The target is a bacterial phosphoribosyl-AMP cyclohydrolase.

Target sequence: MENIKINNLKYDSNGLIPTVVQERETKEILMVAYSNKESLEMTIKNKFGYFWSRSKNKLWKKGETSGNLLKLFNIYTDCDNDTLIFEVELQGSAACHTGSRSCFFKKIEE

Starting minibinder: GLSRFFKRFIILLLYFADFDDEDEELAREAARALQTLMNASESEFRPEFRRFAERMRRNFRDDDFEEFFREFMRES

Co-folded model of the target and the binder:
């Protein structure tokens, strides 16, 4: 994880790199977004998923308001260095990916 | 390693969705679409992807998207 060389990644002409977020235990794909150098540096430093919003032209932290943060475990890139995978653990009430109501019903039965 | 086809599909999804810190439903919908298409067999994935891509093309009138879409469909 800490051995990723950010400057060796192949960003597109807008300084962006496609990023896939995958839950570490289930391997479920949680989201796709763009990263740029700034958001990737924040993700590595803080160990939570940060991304870049093209429409708002700003950095954003996933789950900052909702509490459904993406706790970072590893970052991978492909052999072409032009796509990222964030391996994360989803925090908060959305951890089951179907909404909090479904998760709560499942836990009660256990 | 991600296949070139899979990486192009991610870019297609990102063309339609620009997420911010409060747009979690759209992000979840995009992730579910990607997961569903990845779980299909290769023979099932290509037709499903073509239908999805055509649906998205009809909903947009961006010249850059039309050029991207034409190149994308030539490869599939």
């Amino acid at each position: 994880m800490e051995n990723i060389k950010i400057n060796n990644l192949k960003y597109d002409s807008n300084g962006l790199i496609p990023t896939v977020v995958q839950e570490r235990e289930t391997k479920e794909i949680l989201m796709v977004a763009y990263s740029n150098k700034e958001s990737l540096e924040m993700t590595i430093k803080n160990k939570f998923g940060y991304f870049w919003s093209r429409s708002k032209n700003k950095l954003w932290k996933k789950g900052e308001t909702s509490g459904n943060l993406l706790k970072l475990f590893n970052i991978y890139t492909d052999c072409d260095n032009d796509t990222l995978i964030f391996e994360v653990e989803l925090q908060g009430s959305a951890a089951c990916h179907t909404g909090s109501r479904s998760c709560f019903f499942k836990k009660i039965e256990e | 390693g991600l296949s070139r086809f899979f990486k192009r599909f991610i870019i297609l999804l990102l063309y339609f969705a620009d997420f911010d810190d409060e747009d979690e439903e759209l992000a979840r919908e995009a992730a579910r679409a990607l997961q569903t298409l990845m779980n299909a067999s290769e023979s099932e994935f290509r037709p499903e992807f073509r239908r999805f891509a055509e649906r998205m093309r009809r909903n947009f009138r961006d010249d850059d998207f039309e050029e991207f879409f034409r190149e994308f469909m030539r490869e599939s």

All structures here are computer predictions, and each outcome is calculated from the modelled interface rather than measured.

## Round 1

What does L14R/F19Y/A30K do to the starting binder? L14, in its first helix, packs against target P18, V32, A33 and Y34 and forms a backbone hydrogen bond with target R54. F19 touches target V32, while A30 has no stable partner.

Predicted affinity falls sharply, and the start remains the running best. No reliable binding pose emerges. Forcing a charged arginine onto a largely nonpolar patch is a plausible cause, though the mutations are not tested separately.

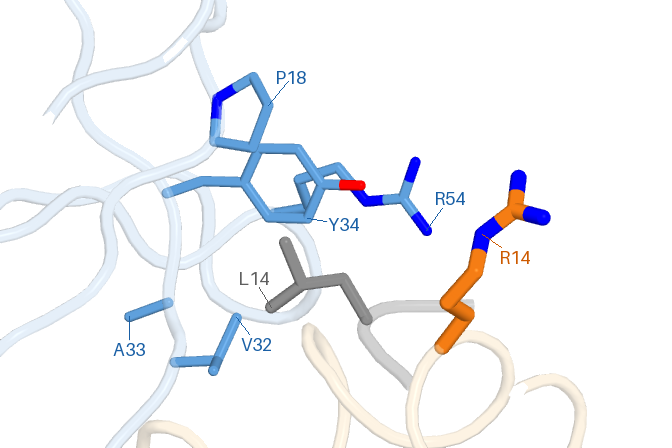
L14R beside target P18, V32, A33, Y34 and R54, with the old side chain gray, the new one orange and target residues blue. The close-ups each come from a single predicted structure, whose polar contacts are dashed; the text goes by what most predictions agree on, which may be fewer bonds.

## Round 2

How does F19K/E22N/Q35N fare? Binder F19 rests on target V32, and loop residue E22 hydrogen-bonds to target T65. Q35, in the second helix, lies against target I29 and hydrogen-bonds to its backbone.

The set is predicted to be harmful and is dropped. The model cannot place this binder with confidence, so any explanation is tentative: asparagine may be too short to reach the backbone as Q35 does.

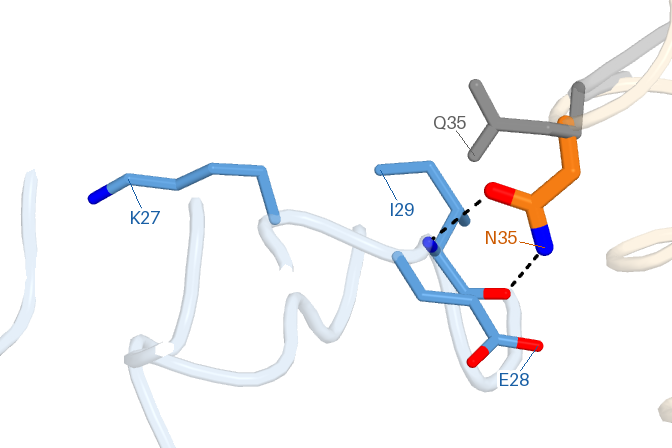
Q35N near target K27, E28 and I29.

## Round 3

What follows from L2F/A17L/F19Q/D21E? Binder L2 sits against target T83, A17 makes a backbone hydrogen bond with target R54, and F19 touches target V32. D21, in the loop after the first helix, has no consistent contact.

Predicted affinity rises, making this the running best. F2 reaches target I85 as well as T83, L17 grazes target V32, and Q19 has no steady partner. E21 hydrogen-bonds to target S53 and S55, while binder D18 gives up contacts with S55. Glutamate's extra reach and the larger nonpolar surface at position 2 may both contribute.

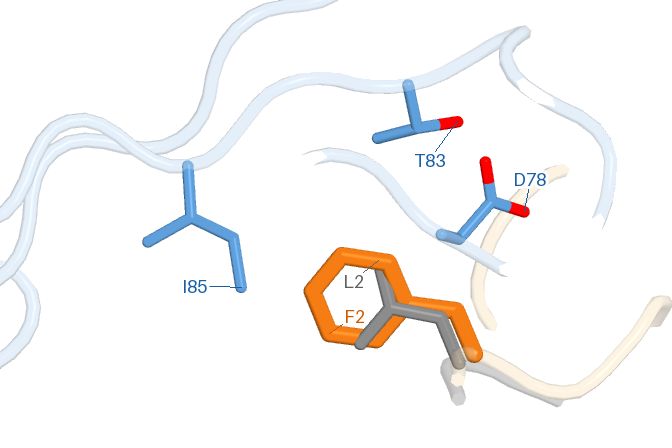
L2F beside target D78, T83 and I85.

## Round 4

Where does F2L/I11M/D18L/E21M lead? Binder F2 contacts target T83 and I85, and I11 contacts target P18. D18 now forms a salt bridge with target R54, and E21 bonds to target S53 and S55.

The changes are predicted to destabilize the complex severely and are discarded. No dependable pose is found. Leucine and methionine cannot reproduce the polar bonds of D18 and E21, which likely leaves this stretch of the target poorly matched.

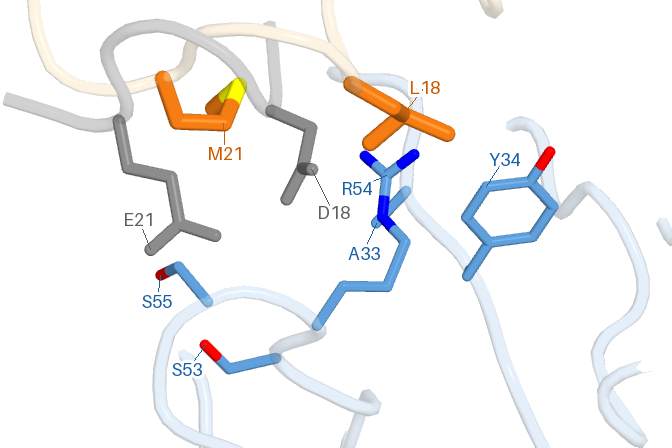
D18L and E21M, overlaid on the earlier design's pose, near target S53, R54 and S55.

## Round 5

What is the effect of G1A/K7R/L14I? Binder G1 only brushes target D78 and C79. K7 forms salt bridges with target D78, D80 and D82, and L14 covers target P18, V32, A33 and Y34.

The trio is predicted to be harmless but no real gain, so the running best stands. A1 still brushes target D78. R7 bonds to target D82 and packs against it and P18. I14 keeps leucine's packing partners but loses the backbone bond to target R54. Preserving positive charge and nonpolar bulk probably keeps the fit similar.

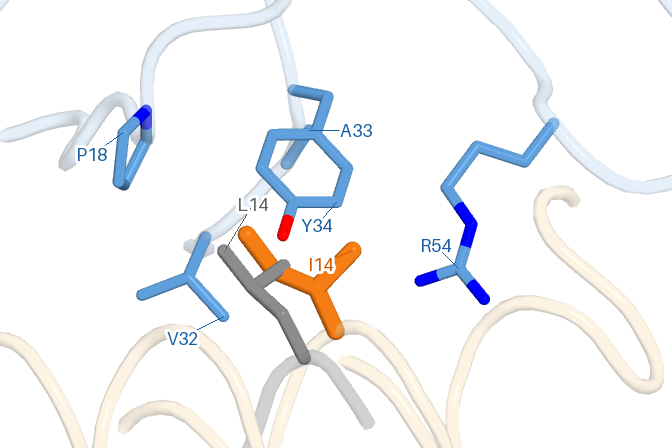
L14I among target P18, V32, A33, Y34 and R54.

## Round 6

How does the complex respond to F2T/K7F/A31K? Binder F2 lies on target T83 and I85, K7 pairs with the target's aspartate cluster, and A31 touches target I29.

This combination is computed to be highly unfavorable and is set aside. Its pose is too uncertain to read. Phenylalanine cannot balance the aspartates' charge, and lysine may crowd the site alanine occupies, so there are several possible culprits.

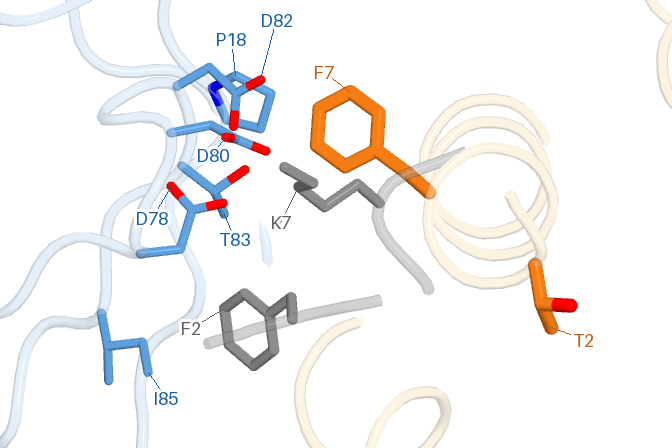
K7F and F2T, overlaid on the earlier design's pose, near target D78, D80, D82, T83 and I85.

## Round 7

What comes of G1E/F2Y/Q35H? Binder G1 skims target D78 and C79, F2 contacts target T83 and I85, and Q35 both packs and hydrogen-bonds at target I29.

Predicted affinity drops steeply, leaving the running best unchanged. E1 has no lasting contact, and Y2 retains target I85 but loses T83. H35 preserves the I29 interactions and adds target E28. These small shifts do not explain so large a loss, though E1 may be repelled by the target's nearby aspartates.

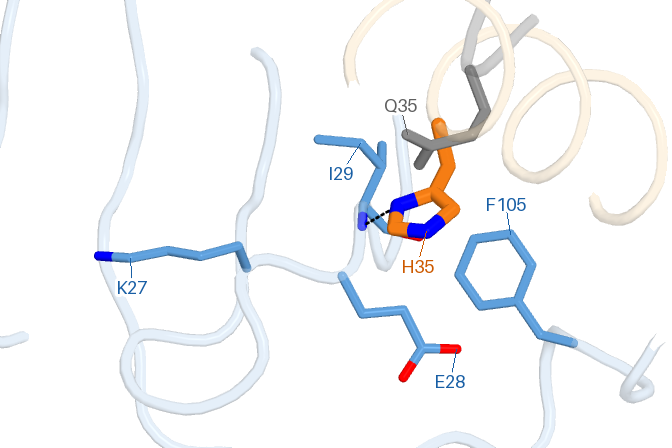
Q35H near target K27, E28, I29 and F105.

## Round 8

What happens with G1A/F2K/L17I? Binder G1 is barely in contact with target D78 and C79, F2 rests on target T83 and I85, and L17 grazes target V32.

The mutations are predicted to destabilize the complex and are not kept. I17 settles against target V32, but A1 and K2 make no steady contact, and binder I11 loses target P18. Since G1A appears in round 5 without net harm, losing the nonpolar side chain at position 2 is the likelier cause.

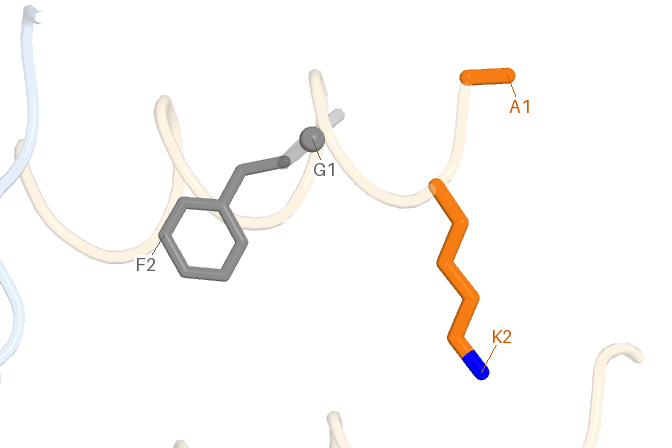
F2K and G1A, with the old binder overlaid on the new pose and no target residue close enough to draw.

## Round 9

What does I10Y/A31L/Q35K bring? Binder I10 packs against target V20. A31 and Q35 both touch target I29, and Q35 also bonds to its backbone.

The set is predicted to be very harmful and is abandoned. The binder has no well-defined placement. Larger side chains at 10 and 31 may hold the helices off the target, and lysine lacks glutamine's amide for hydrogen bonding.

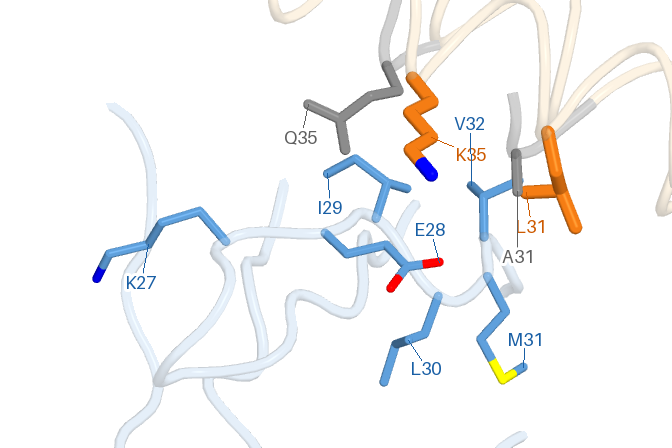
Q35K and A31L, overlaid on the earlier design's pose, near target I29, L30, M31 and V32.

## Round 10

How does L17V/A27Q/D64E turn out? Binder L17 makes only glancing contact with target V32. Neither A27, in the second helix, nor D64, in the fourth, has a stable partner.

The changes are computed to be favorable and give a new running best. V17 packs against target V32, while Q27 lies on target M31 and hydrogen-bonds to the V32 backbone. E64 remains unpaired. Binder E21 and E22 gain contact with target W60, although L14 loses its backbone bond to target R54. Glutamine's reach to the target strand plausibly helps, as may valine's compact fit.

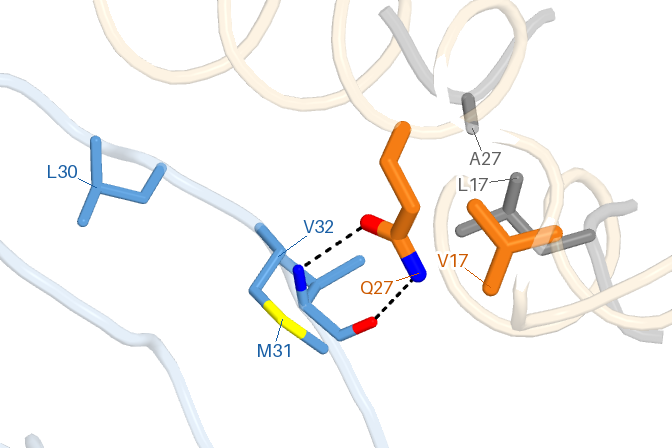
A27Q and L17V beside target L30, M31 and V32.

## Round 11

What results from F2L/Y15F/D18N? Binder F2 touches target T83 and I85, Y15 brushes target R54, and D18 packs against that arginine and forms a salt bridge with it.

This set is predicted to stabilize the complex and becomes the running best. L2 contacts target D78 and T83, and F15 still only brushes target R54. N18 hydrogen-bonds to the target's S55 backbone, while binder E64 takes up a salt bridge with R54. That exchange may suit the loop better. The result also suggests that F2L is not the main problem in round 4.

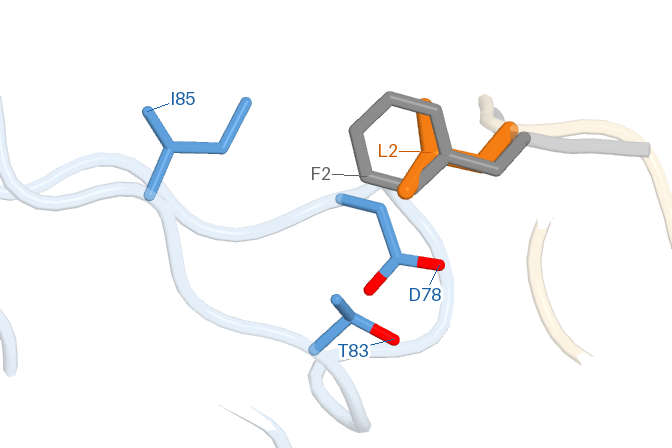
F2L beside target D78, T83 and I85.

## Round 12

What about F16A/A40L/D62S? Binder F16 sits in the first helix, and A40 and D62 lie in loops. None touches the target consistently.

Predicted affinity falls, so the running best is retained. The new residues also lack steady contacts, yet binder N18 loses its bond to the target's S55 backbone. The effect is presumably indirect, perhaps because removing F16's ring loosens the binder's own packing.

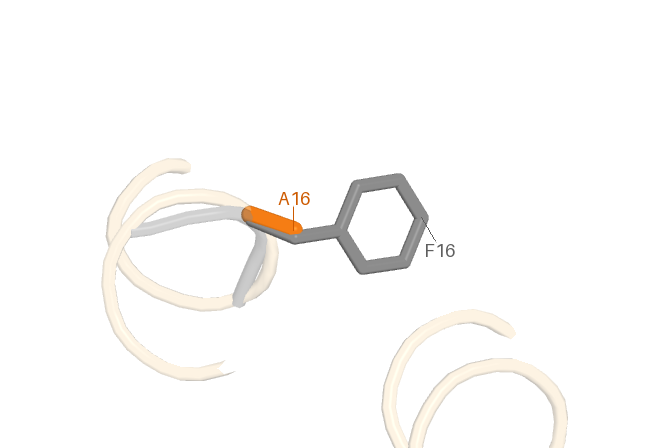
F16A, with no target residue close enough to draw.

## Round 13

How does L2N/N18Y/Q19H/E21L play out? Binder L2 contacts target D78 and T83, N18 bonds to the target's S55 backbone, and Q19 has no regular partner. E21 hydrogen-bonds along target S53 to S55 and packs against target W60.

The variant is computed to be strongly unfavorable and goes no further. No trustworthy pose is obtained. As in round 4, positions 18 and 21 both lose their carboxylate or amide groups, which may undo the polar network. A polar residue at position 2 could add to the cost.

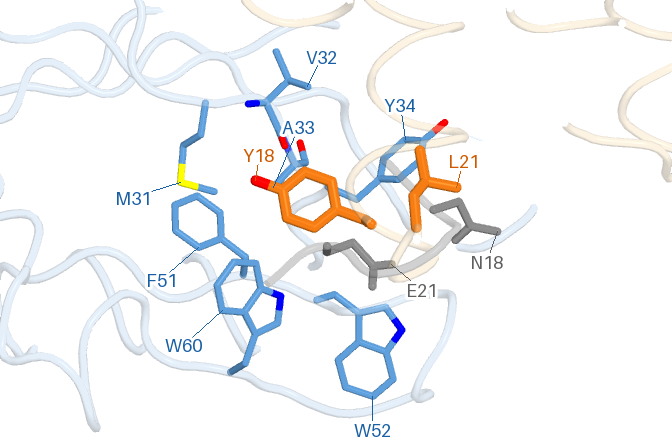
E21L and N18Y, overlaid on the earlier design's pose, near target V32, Y34, W52 and W60.

## Round 14

What changes with N18D/E22N/D63E? Binder N18 bonds to the target's S55 backbone, and E22 forms a salt bridge with target K56 while resting on target W60. D63 has no steady contact.

The mutations are predicted to be harmful, and the running best holds. D18 regains its salt bridge with target R54, but N22 barely reaches target K56 and E63 stays unpaired. Binder E21 loses its bonds to the target backbone, and I11 loses target P18. The weakened hold of positions 21 and 22 probably outweighs the restored charge pair.

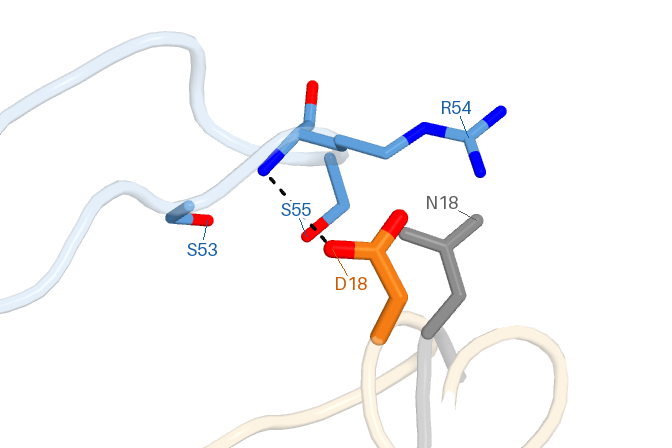
N18D beside target S53, R54 and S55.

## Round 15

What does S3R/L14A/N18D do? Binder S3 has no stable partner, L14 spans target P18, V32, A33 and Y34, and N18 bonds to the target's S55 backbone.

Predicted affinity declines, and the variant is dropped. R3 forms a salt bridge with target D80, and D18 bonds to target R54 and S55. However, A14 loses target P18 and V32, and binder V17 also slips off V32. Extra polar contacts apparently do not replace this nonpolar packing, though N18D may share the blame.

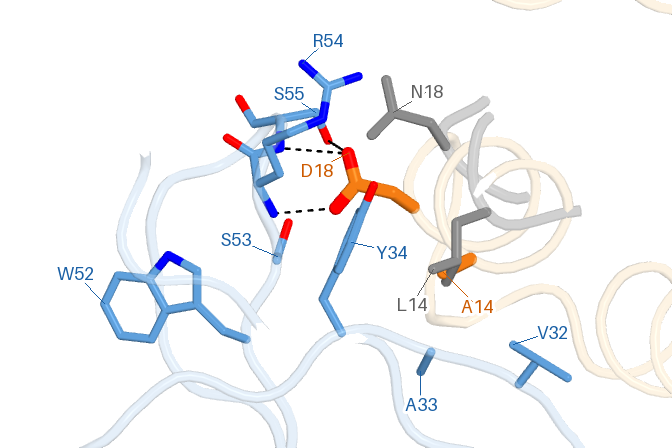
N18D and L14A near target V32, A33, Y34, R54 and S55.

## Round 16

Where does L14A/E21D/L37A/R55E leave the binder? Its L14 covers the target patch from P18 to V32, A33 and Y34, and E21 bonds along target S53 to S55 and touches W60. Binder L37 and R55 make no consistent target contact.

The set is predicted to destabilize the complex greatly and is not carried forward. A14 keeps only target Y34, and D21 keeps only target W60. A37 and E55 remain without partners, while binder Q27 loses its bond to target V32. Shortening both 14 and 21 likely weakens the nonpolar and polar anchors together.

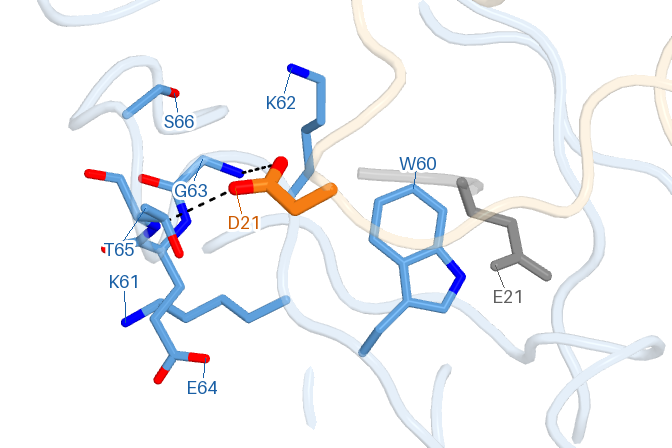
E21D, with the old binder overlaid on the new pose, near target W60, K62 and T65.

## What this target wants

The best design overall comes from round 11. It carries Y15F/A17V/D18N/F19Q/D21E/A27Q/D64E relative to the start, with a confidently modelled interface and much higher predicted affinity.

Final sequence: GLSRFFKRFIILLLFFVNQDEEDEELQREAARALQTLMNASESEFRPEFRRFAERMRRNFRDDEFEEFFREFMRES

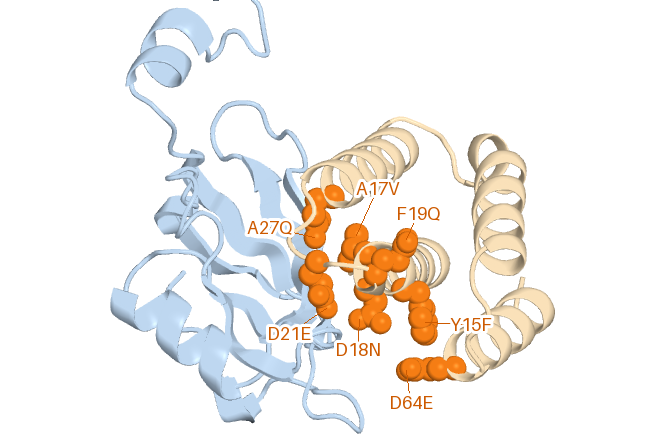
The whole final complex, with the target pale blue, the binder pale orange and side chains that differ from the start as orange spheres.

The predictions favor a nonpolar face on the binder's first helix, with I10, I11, L14 and V17 covering target V20, P18 and V32 to Y34. Position 14 suits leucine or isoleucine. At the N-terminal end, they favor leucine or phenylalanine at 2, against target T83, and a positive side chain at 7 for target D78, D80 and D82.

Around target S53 to K56 and W60, they favor polar groups with enough reach: binder N18, D20, E21 and E22, with E64 pairing with target R54. On the second helix, binder Q27 and Q35 bond to the target backbone, while a small A31 joins L34 and M38 against target I29.

Because mutations always come in groups, the cautions are inferences. The predictions argue against shrinking or charging binder position 14, making 2 polar, removing the charge at 7, enlarging 10 or 31, shortening 21 or 22, and putting bulky or nonpolar side chains at 18 and 21. Even residues with no target contact may matter by holding the binder in shape.